# Mutating a nanobody against an Aspergillus phosphotransferase-domain protein

The target was an aminoglycoside phosphotransferase domain-containing protein from Aspergillus, and the sequence may cover only one domain. Its site consisted of several helices and neighbouring loops. The binder was a 119-residue nanobody. All structures and changes in binding came from computation rather than measurement.

Target sequence: MKPWLTPQNRKDIDRRLGVLAQNIGQHVSDSFGTLEQVASGAGRRSWREAFVILFESILRDSEDVFVNLPYAEIRHQLSRLSPALEEITSPQLVVIDFGHPTQVLVDPESKKLSGVVDLGKTLWGDIYMAEMFEEPSSSMLDGFGQSRIVGSEMERIRQLLYVLLS

Starting nanobody: QVQLVESGGGLVQAGGSLRLSCAASGSISSIFRSGWYRQAPGKQRELVATIRFRGRIRYADSVKGRFTISRDNAKNTVYLQMNSLKPEDTAVYYCRHLGFQDRTLGQYWGQGTQVTVSS

In silico complex, binder last:
Amino acid sequence: MKPWLTPQNRKDIDRRLGVLAQNIGQHVSDSFGTLEQVASGAGRRSWREAFVILFESILRDSEDVFVNLPYAEIRHQLSRLSPALEEITSPQLVVIDFGHPTQVLVDPESKKLSGVVDLGKTLWGDIYMAEMFEEPSSSMLDGFGQSRIVGSEMERIRQLLYVLLS
Amino acid sequence: QVQLVESGGGLVQAGGSLRLSCAASGSISSIFRSGWYRQAPGKQRELVATIRFRGRIRYADSVKGRFTISRDNAKNTVYLQMNSLKPEDTAVYYCRHLGFQDRTLGQYWGQGTQVTVSS
Repeated sequence: MKPWLTPQNRKDIDRRLGVLAQNIGQHVSDSFGTLEQVASGAGRRSWREAFVILFESILRDSEDVFVNLPYAEIRHQLSRLSPALEEITSPQLVVIDFGHPTQVLVDPESKKLSGVVDLGKTLWGDIYMAEMFEEPSSSMLDGFGQSRIVGSEMERIRQLLYVLLS
Repeated sequence: QVQLVESGGGLVQAGGSLRLSCAASGSISSIFRSGWYRQAPGKQRELVATIRFRGRIRYADSVKGRFTISRDNAKNTVYLQMNSLKPEDTAVYYCRHLGFQDRTLGQYWGQGTQVTVSS
């Protein structure tokens, strides 16, 4: 975030990012998966299945380059916790790292959000998978338009899985 | 049992610096995310900083440019360098790890360390 921004400017930018995230989430698809998977007809009807496929792909990539992780324990946790993903039934458009400071353009004259670049990892899945929902600012939640309800146990489990993925 | 032990808190004048450490006192083996949170009297806990396994760092806007999170994976220790401290930084600071103890994945909290910034 630019150091010349006031706290109020930063709150306004966060609110606008929340509005954009809500608008992105209004887009839905018929199936879950990466944009390519869904476009090619390889999407899954279950978020649990699509997420497990994605997660396993990332784990295998890490193993192939010898990243030191407890892979057996991670796979065990994925298997044990993934039933919580079954509550997600609507494939919504998600930009996982949406709103990261490296993506945010600010007009120096107006001090307002002027755009978002590098829409990196995008998929059809759980809208709360986006990083903004890990400890989001109140201004961002205000712009998003839905109060984050004190999470159910299943939402807490899903958030744990999403952190492990990244 | 894993216990996270914060250290480095104390009383400091505005403009001063402190360095917080959080060491695991147990067999926590892999840490996927570490973070610092703080809670001032009468306020809700707020995020201060996080660092993820692959190095992605987040800061609360109120501390950007003044605080730096870092970690030492060999020691399972996370640090918070706090510079240019202000009275509004006064709070109990808690560390949090997401990681494994033996084969159990969990989120672990420290008991907190008091930071008091006087004017």

Residues are numbered sequentially along each chain, without an antibody numbering scheme. Initially, the binder's CDR1 and CDR3 loops lay against a largely nonpolar surface including target L69, I74, L160 and L164, while binder arginines paired with target E131, E134 and E135. Mutations always refer to the binder, and each mutant was built from and compared with the template, the best design so far.

## The three binding loops

The first mutant combined S29L, F32L, F100I and R103G. In CDR1, S29 had no steady contact and F32 touched target L69, I74 and L164. In CDR3, F100 lay against target P70, E73, I74 and Q77, and R103 against E73. The set was predicted to improve binding and became the template. The binder shifted: L32 and I100 both met target I74, the G103 backbone hydrogen-bonded to target Q77, and L29 made no steady contact. Aliphatic side chains may have fitted better than rings, but no single mutation could be credited.

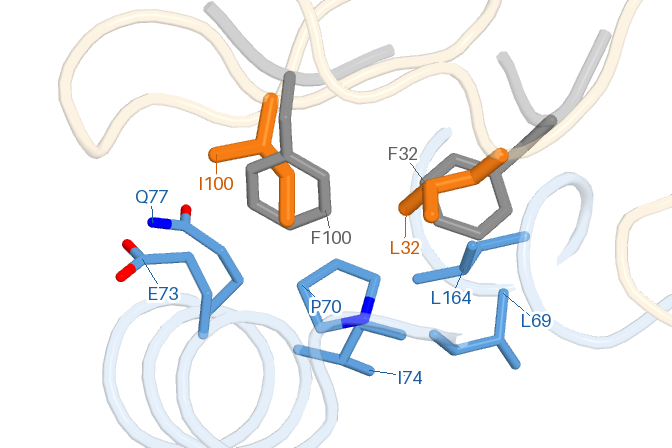
F100I and F32L near target I74, Q77 and L164, with old side chains gray, new ones orange and target residues blue. Here and below, any dashes link polar atoms that lie close in one sampled model; the description keeps to bonds found in a majority of the models.

R54Y and T104E came next. R54, in CDR2, rested on target I58, while T104 only grazed target Q77 and R80. Predicted binding was worse than the template's. Y54 added a hydrogen bond to the target L165 backbone and E104 stayed peripheral. Elsewhere, binder R33 lost its bond to target S166 and binder R96 its salt bridge to target E135, which may have outweighed the gain.

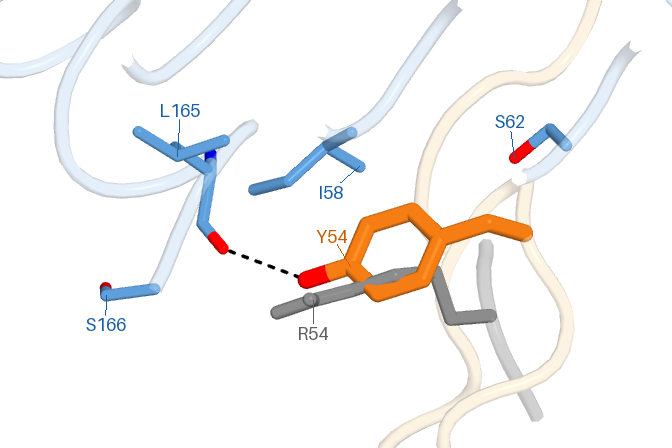
R54Y beside target I58 and L165.

Another mutant carried F53Y, R54Q, R58L and G103H. F53 touched target L69 and L164, R54 touched target I58, R58 engaged target H100 and E131, and G103 bonded to target Q77. In this binder, the mutations greatly reduced predicted binding. Y53 and Q54 moved toward the target's V67–L69 loop, H103 added a bond to target E73, and L58 had no steady partner. Losing a salt bridge and nonpolar packing together was a plausible cause.

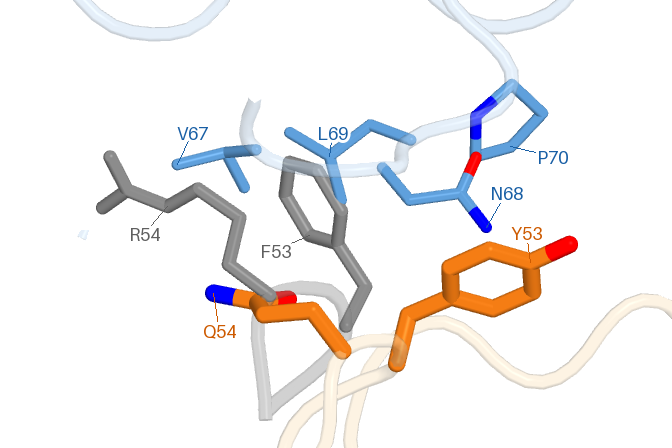
F53Y and R54Q near target V67, N68 and L69, with the old binder laid onto the new pose.

R52Q, L98W, T104L and L105I were then combined. R52 paired with target E131, L98 touched target V163 and L164, T104 was peripheral, and L105 lay on target Q77 and L81. The mutant was classed as affinity-reducing by prediction. I105 reached further, to target L160 and L164, but Q52 lost the salt bridge and W98 kept only V163. Tryptophan may have been too bulky, though its effect was not isolated.

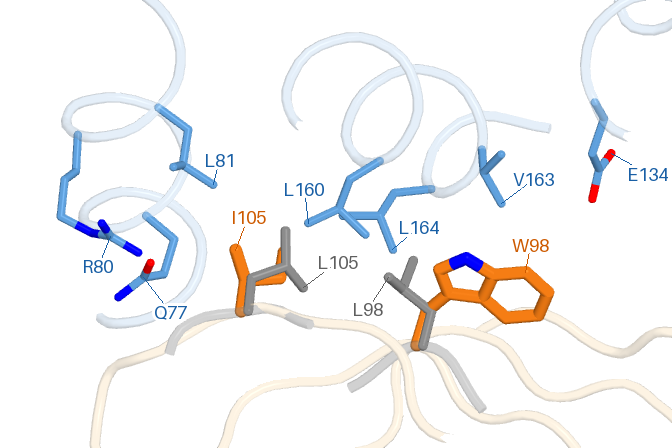
L105I and L98W near target L81, L160, V163 and L164.

L32F and I100V altered the two residues that shared target I74. They greatly weakened modelled binding. F32 retained the leucine's partners, whereas V100 lost target I74 and Q77 and kept only E73. Valine was probably too short, although the phenylalanine may also have contributed.

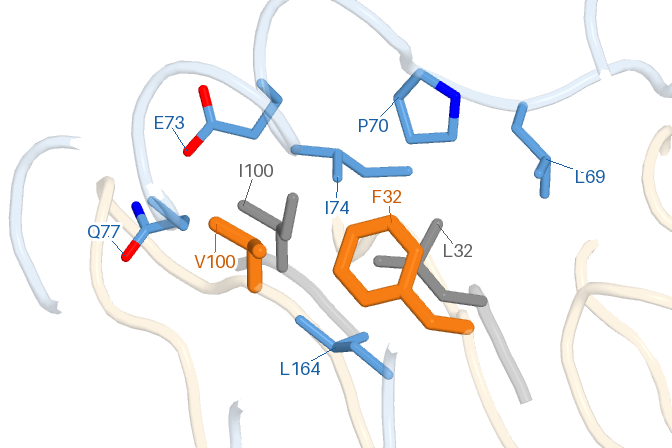
L32F and I100V around target I74.

## The polar margins and CDR2

T104E was next made alone, at the position skimming target Q77 and R80. The change did not appreciably alter predicted affinity, and the template was kept. The glutamate barely reached either residue, suggesting that it did not by itself explain the earlier loss alongside R54Y.

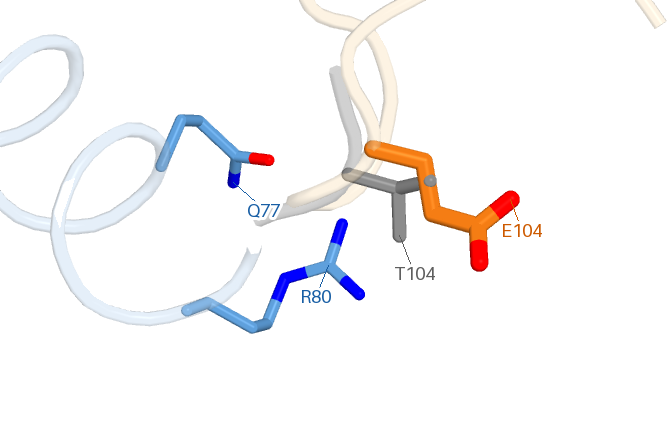
T104E beside target Q77 and R80.

R54Y was then paired with R33Y. R54 touched target I58, and R33, in CDR1, formed a salt bridge with target E134 and hydrogen bonds to V163 and S166. The pair was predicted to improve binding and was carried forward. Y33 hydrogen-bonded to target E134 and lay on V163, while Y54 covered target I58 and L165 and bonded to the latter's backbone. Binder R52 switched from target E131 to E134. Tyrosine offers both a ring and a hydroxyl to such mixed surfaces, but the earlier R54Y result suggested that the benefit required Y33 or came from it.

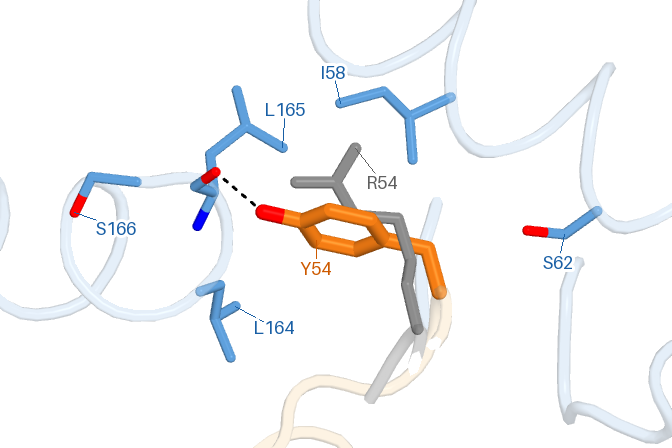
R54Y against target I58 and L165.

R56M replaced a CDR2 arginine that paired with target E131 and bonded to S166, but also sat near the like charge of target K121. Expected binding was on par with the template, which was retained. M56 barely met K121. Relief of repulsion may have offset the lost polar contacts.

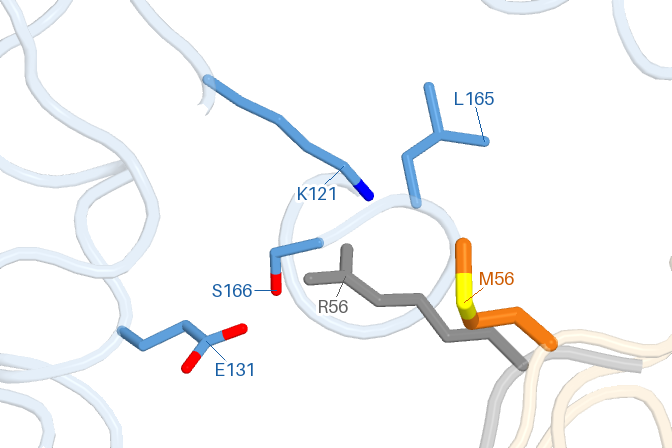
R56M near target K121 and E131.

## CDR3 and the helical surface

I100G removed the side chain lying on target E73, I74 and Q77. In this binder, it sharply reduced computed binding. Glycine only brushed E73. As with valine, contact with I74 vanished, supporting a need for enough nonpolar bulk to reach it.

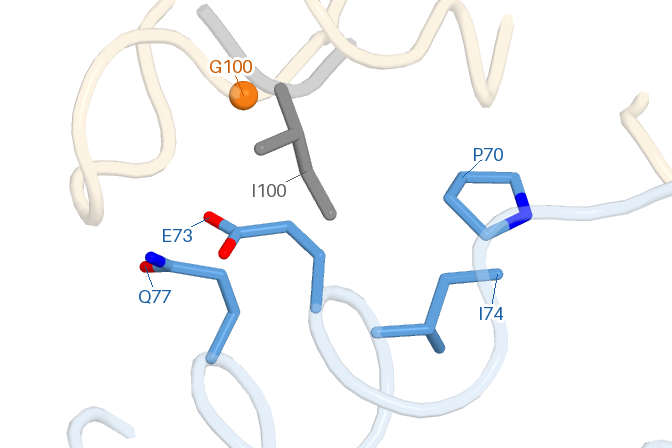
I100G opposite target E73, I74 and Q77.

L98I changed the branching of the residue on target L160, V163 and L164. The mutant was classed as affinity-enhancing by prediction and became the template. I98 had the same partners, so the contacts did not explain the gain; a closer fit was one possibility.

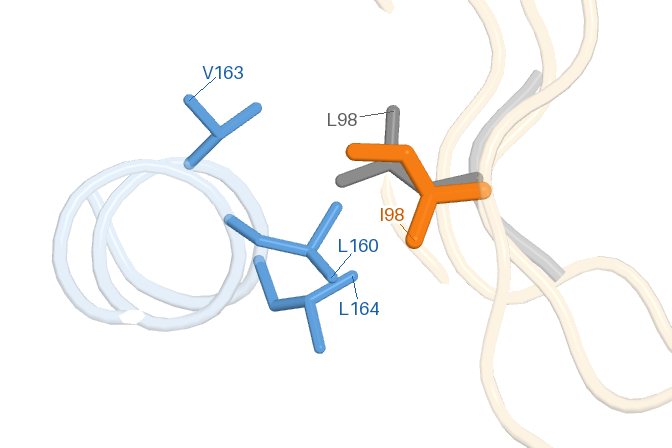
L98I against target L160, V163 and L164.

I98Y placed a ring against those same residues. It greatly weakened predicted binding. Y98 lost target L164, as tryptophan had, and distant contacts from binder Q44 and D61 disappeared. A large aromatic probably could not settle here without disturbing the wider interface.

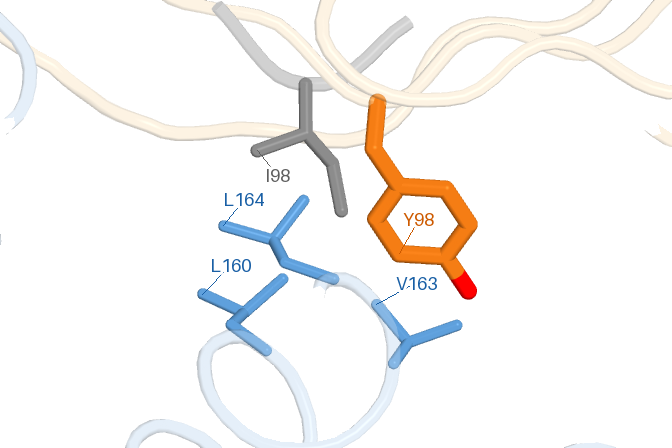
I98Y against target L160, V163 and L164.

## CDR2 and the target's C-terminus

R52L and Y54M were made together. R52 paired with target E134 and hydrogen-bonded to V163 and S166, while Y54 held target I58 and L165. The change decreased predicted affinity. L52 merely lay against target L165 and S166, M54 kept only I58, and binder Y33 lost target E134. Removing polar groups probably undid this network.

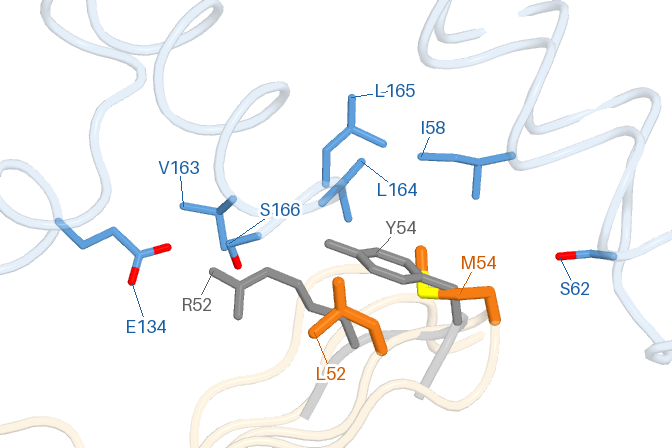
R52L and Y54M near target I58, E134, L165 and S166.

R52K alone altered the same arginine while preserving its charge. It was predicted to make little difference, and R52 stayed. K52 bonded to the backbones of target V163 and S166 without the E134 salt bridge, suggesting that this bridge was dispensable when a charged donor remained.

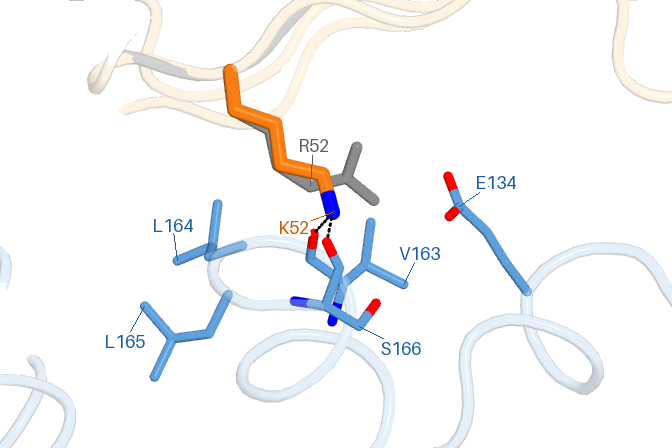
R52K near target E134, V163 and S166.

## The CDR1 and CDR3 flanks

The next mutant combined S30G, Y54N, G99L and T104D. S30 touched target P70, Y54 held target I58 and L165, G99 had no steady partner, and T104 grazed target Q77. Modelled binding roughly matched that of the template, which was kept. D104 formed a salt bridge with target R80, while G30 drew away from P70, N54 lost L165, and L99 found no partner. Gains and losses may have cancelled.

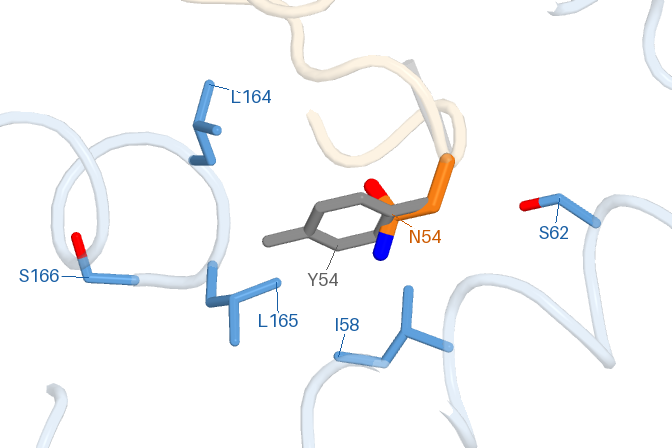
Y54N near target I58 and L165.

L32G and G103A followed. L32 lay among target L69, I74 and L164, and the G103 backbone bonded to target Q77. In this binder, the pair greatly reduced predicted binding. A103 kept its bond, but G32 barely reached L69. Binder I31 moved onto target I74 and L164, apparently without making up for the missing leucine.

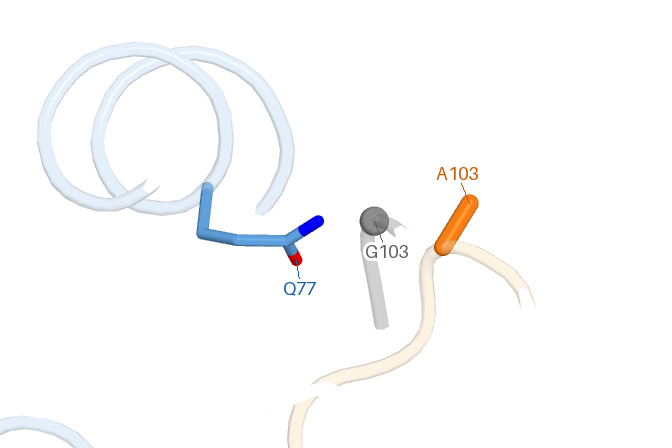
G103A beside target Q77, with the old binder laid onto the new pose.

S30V, R52K, T104D and G106L were also combined. S30 touched target P70, R52 engaged target E134, V163 and S166, T104 was marginal, and G106 had no steady contact. The predicted classification was affinity-reducing. V30 kept P70 and D104 again paired with target R80, but K52 lost the E134 bridge and the V163 bond, and L106 found no partner. Since R52K alone had been neutral, the other mutations or their combination were probably responsible.

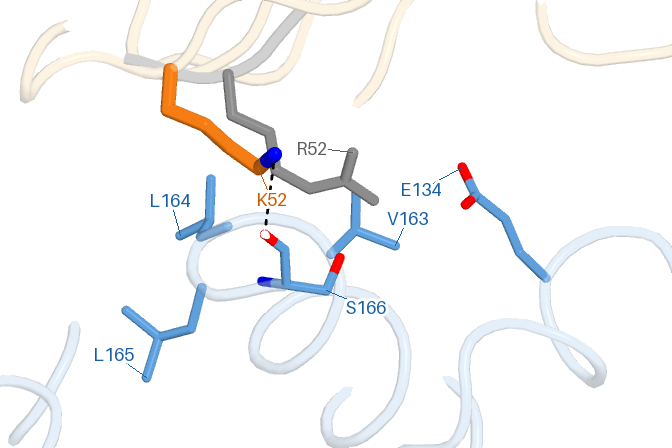
R52K near target V163, L164 and S166.

L32I changed the branching of the residue on target L69, I74 and L164. It weakened computed binding and was not kept. I32 lost L69, and binder Y33 no longer lay against target E134. Branching nearer the backbone probably fitted this spot less well, in contrast to position 98.

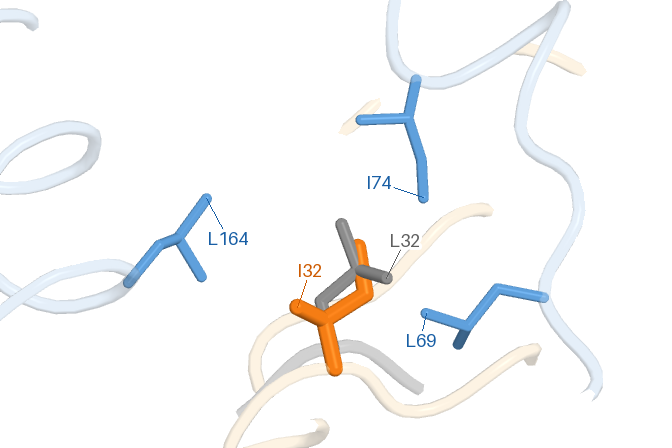
L32I among target L69, I74 and L164.

## The resulting interface

The best design was the L98I mutant, carrying S29L, F32L, R33Y, R54Y, L98I, F100I and R103G. It was predicted to bind far better than the starting nanobody, with a confidently modelled interface.

Final nanobody: QVQLVESGGGLVQAGGSLRLSCAASGSILSILYSGWYRQAPGKQRELVATIRFYGRIRYADSVKGRFTISRDNAKNTVYLQMNSLKPEDTAVYYCRHIGIQDGTLGQYWGQGTQVTVSS

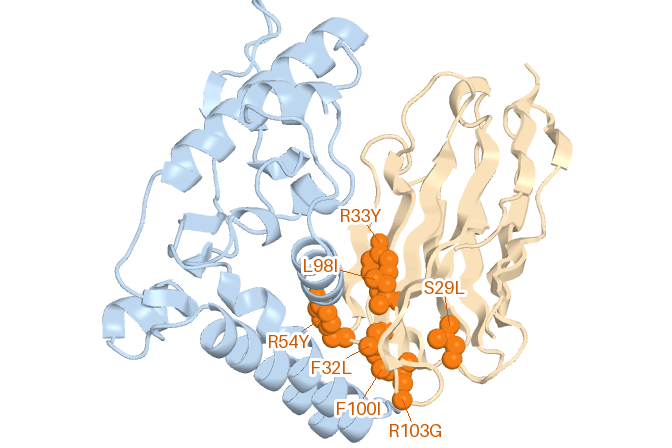
The final complex, with the target pale blue, the binder pale orange and side chains that differ from the start as orange spheres.

The predictions favored closely fitted aliphatic side chains on the target's nonpolar surface: leucine at binder position 32 against target L69, I74 and L164, isoleucine at 98 against L160, V163 and L164, and isoleucine at 100 reaching I74. Binder L105 extended this patch, and the G103 backbone bonded to target Q77.

Toward target E134 and the C-terminus, they favored tyrosines at binder positions 33 and 54 together, and arginine or lysine at 52. Binder R58 paired with target E131 and E134, though its contribution was never isolated, while positions 56 and 104 tolerated the single changes tried. The predictions argued against shrinking residues 32 or 100, placing isoleucine at 32 or a large aromatic at 98, and stripping polar groups from 52 and 54 together.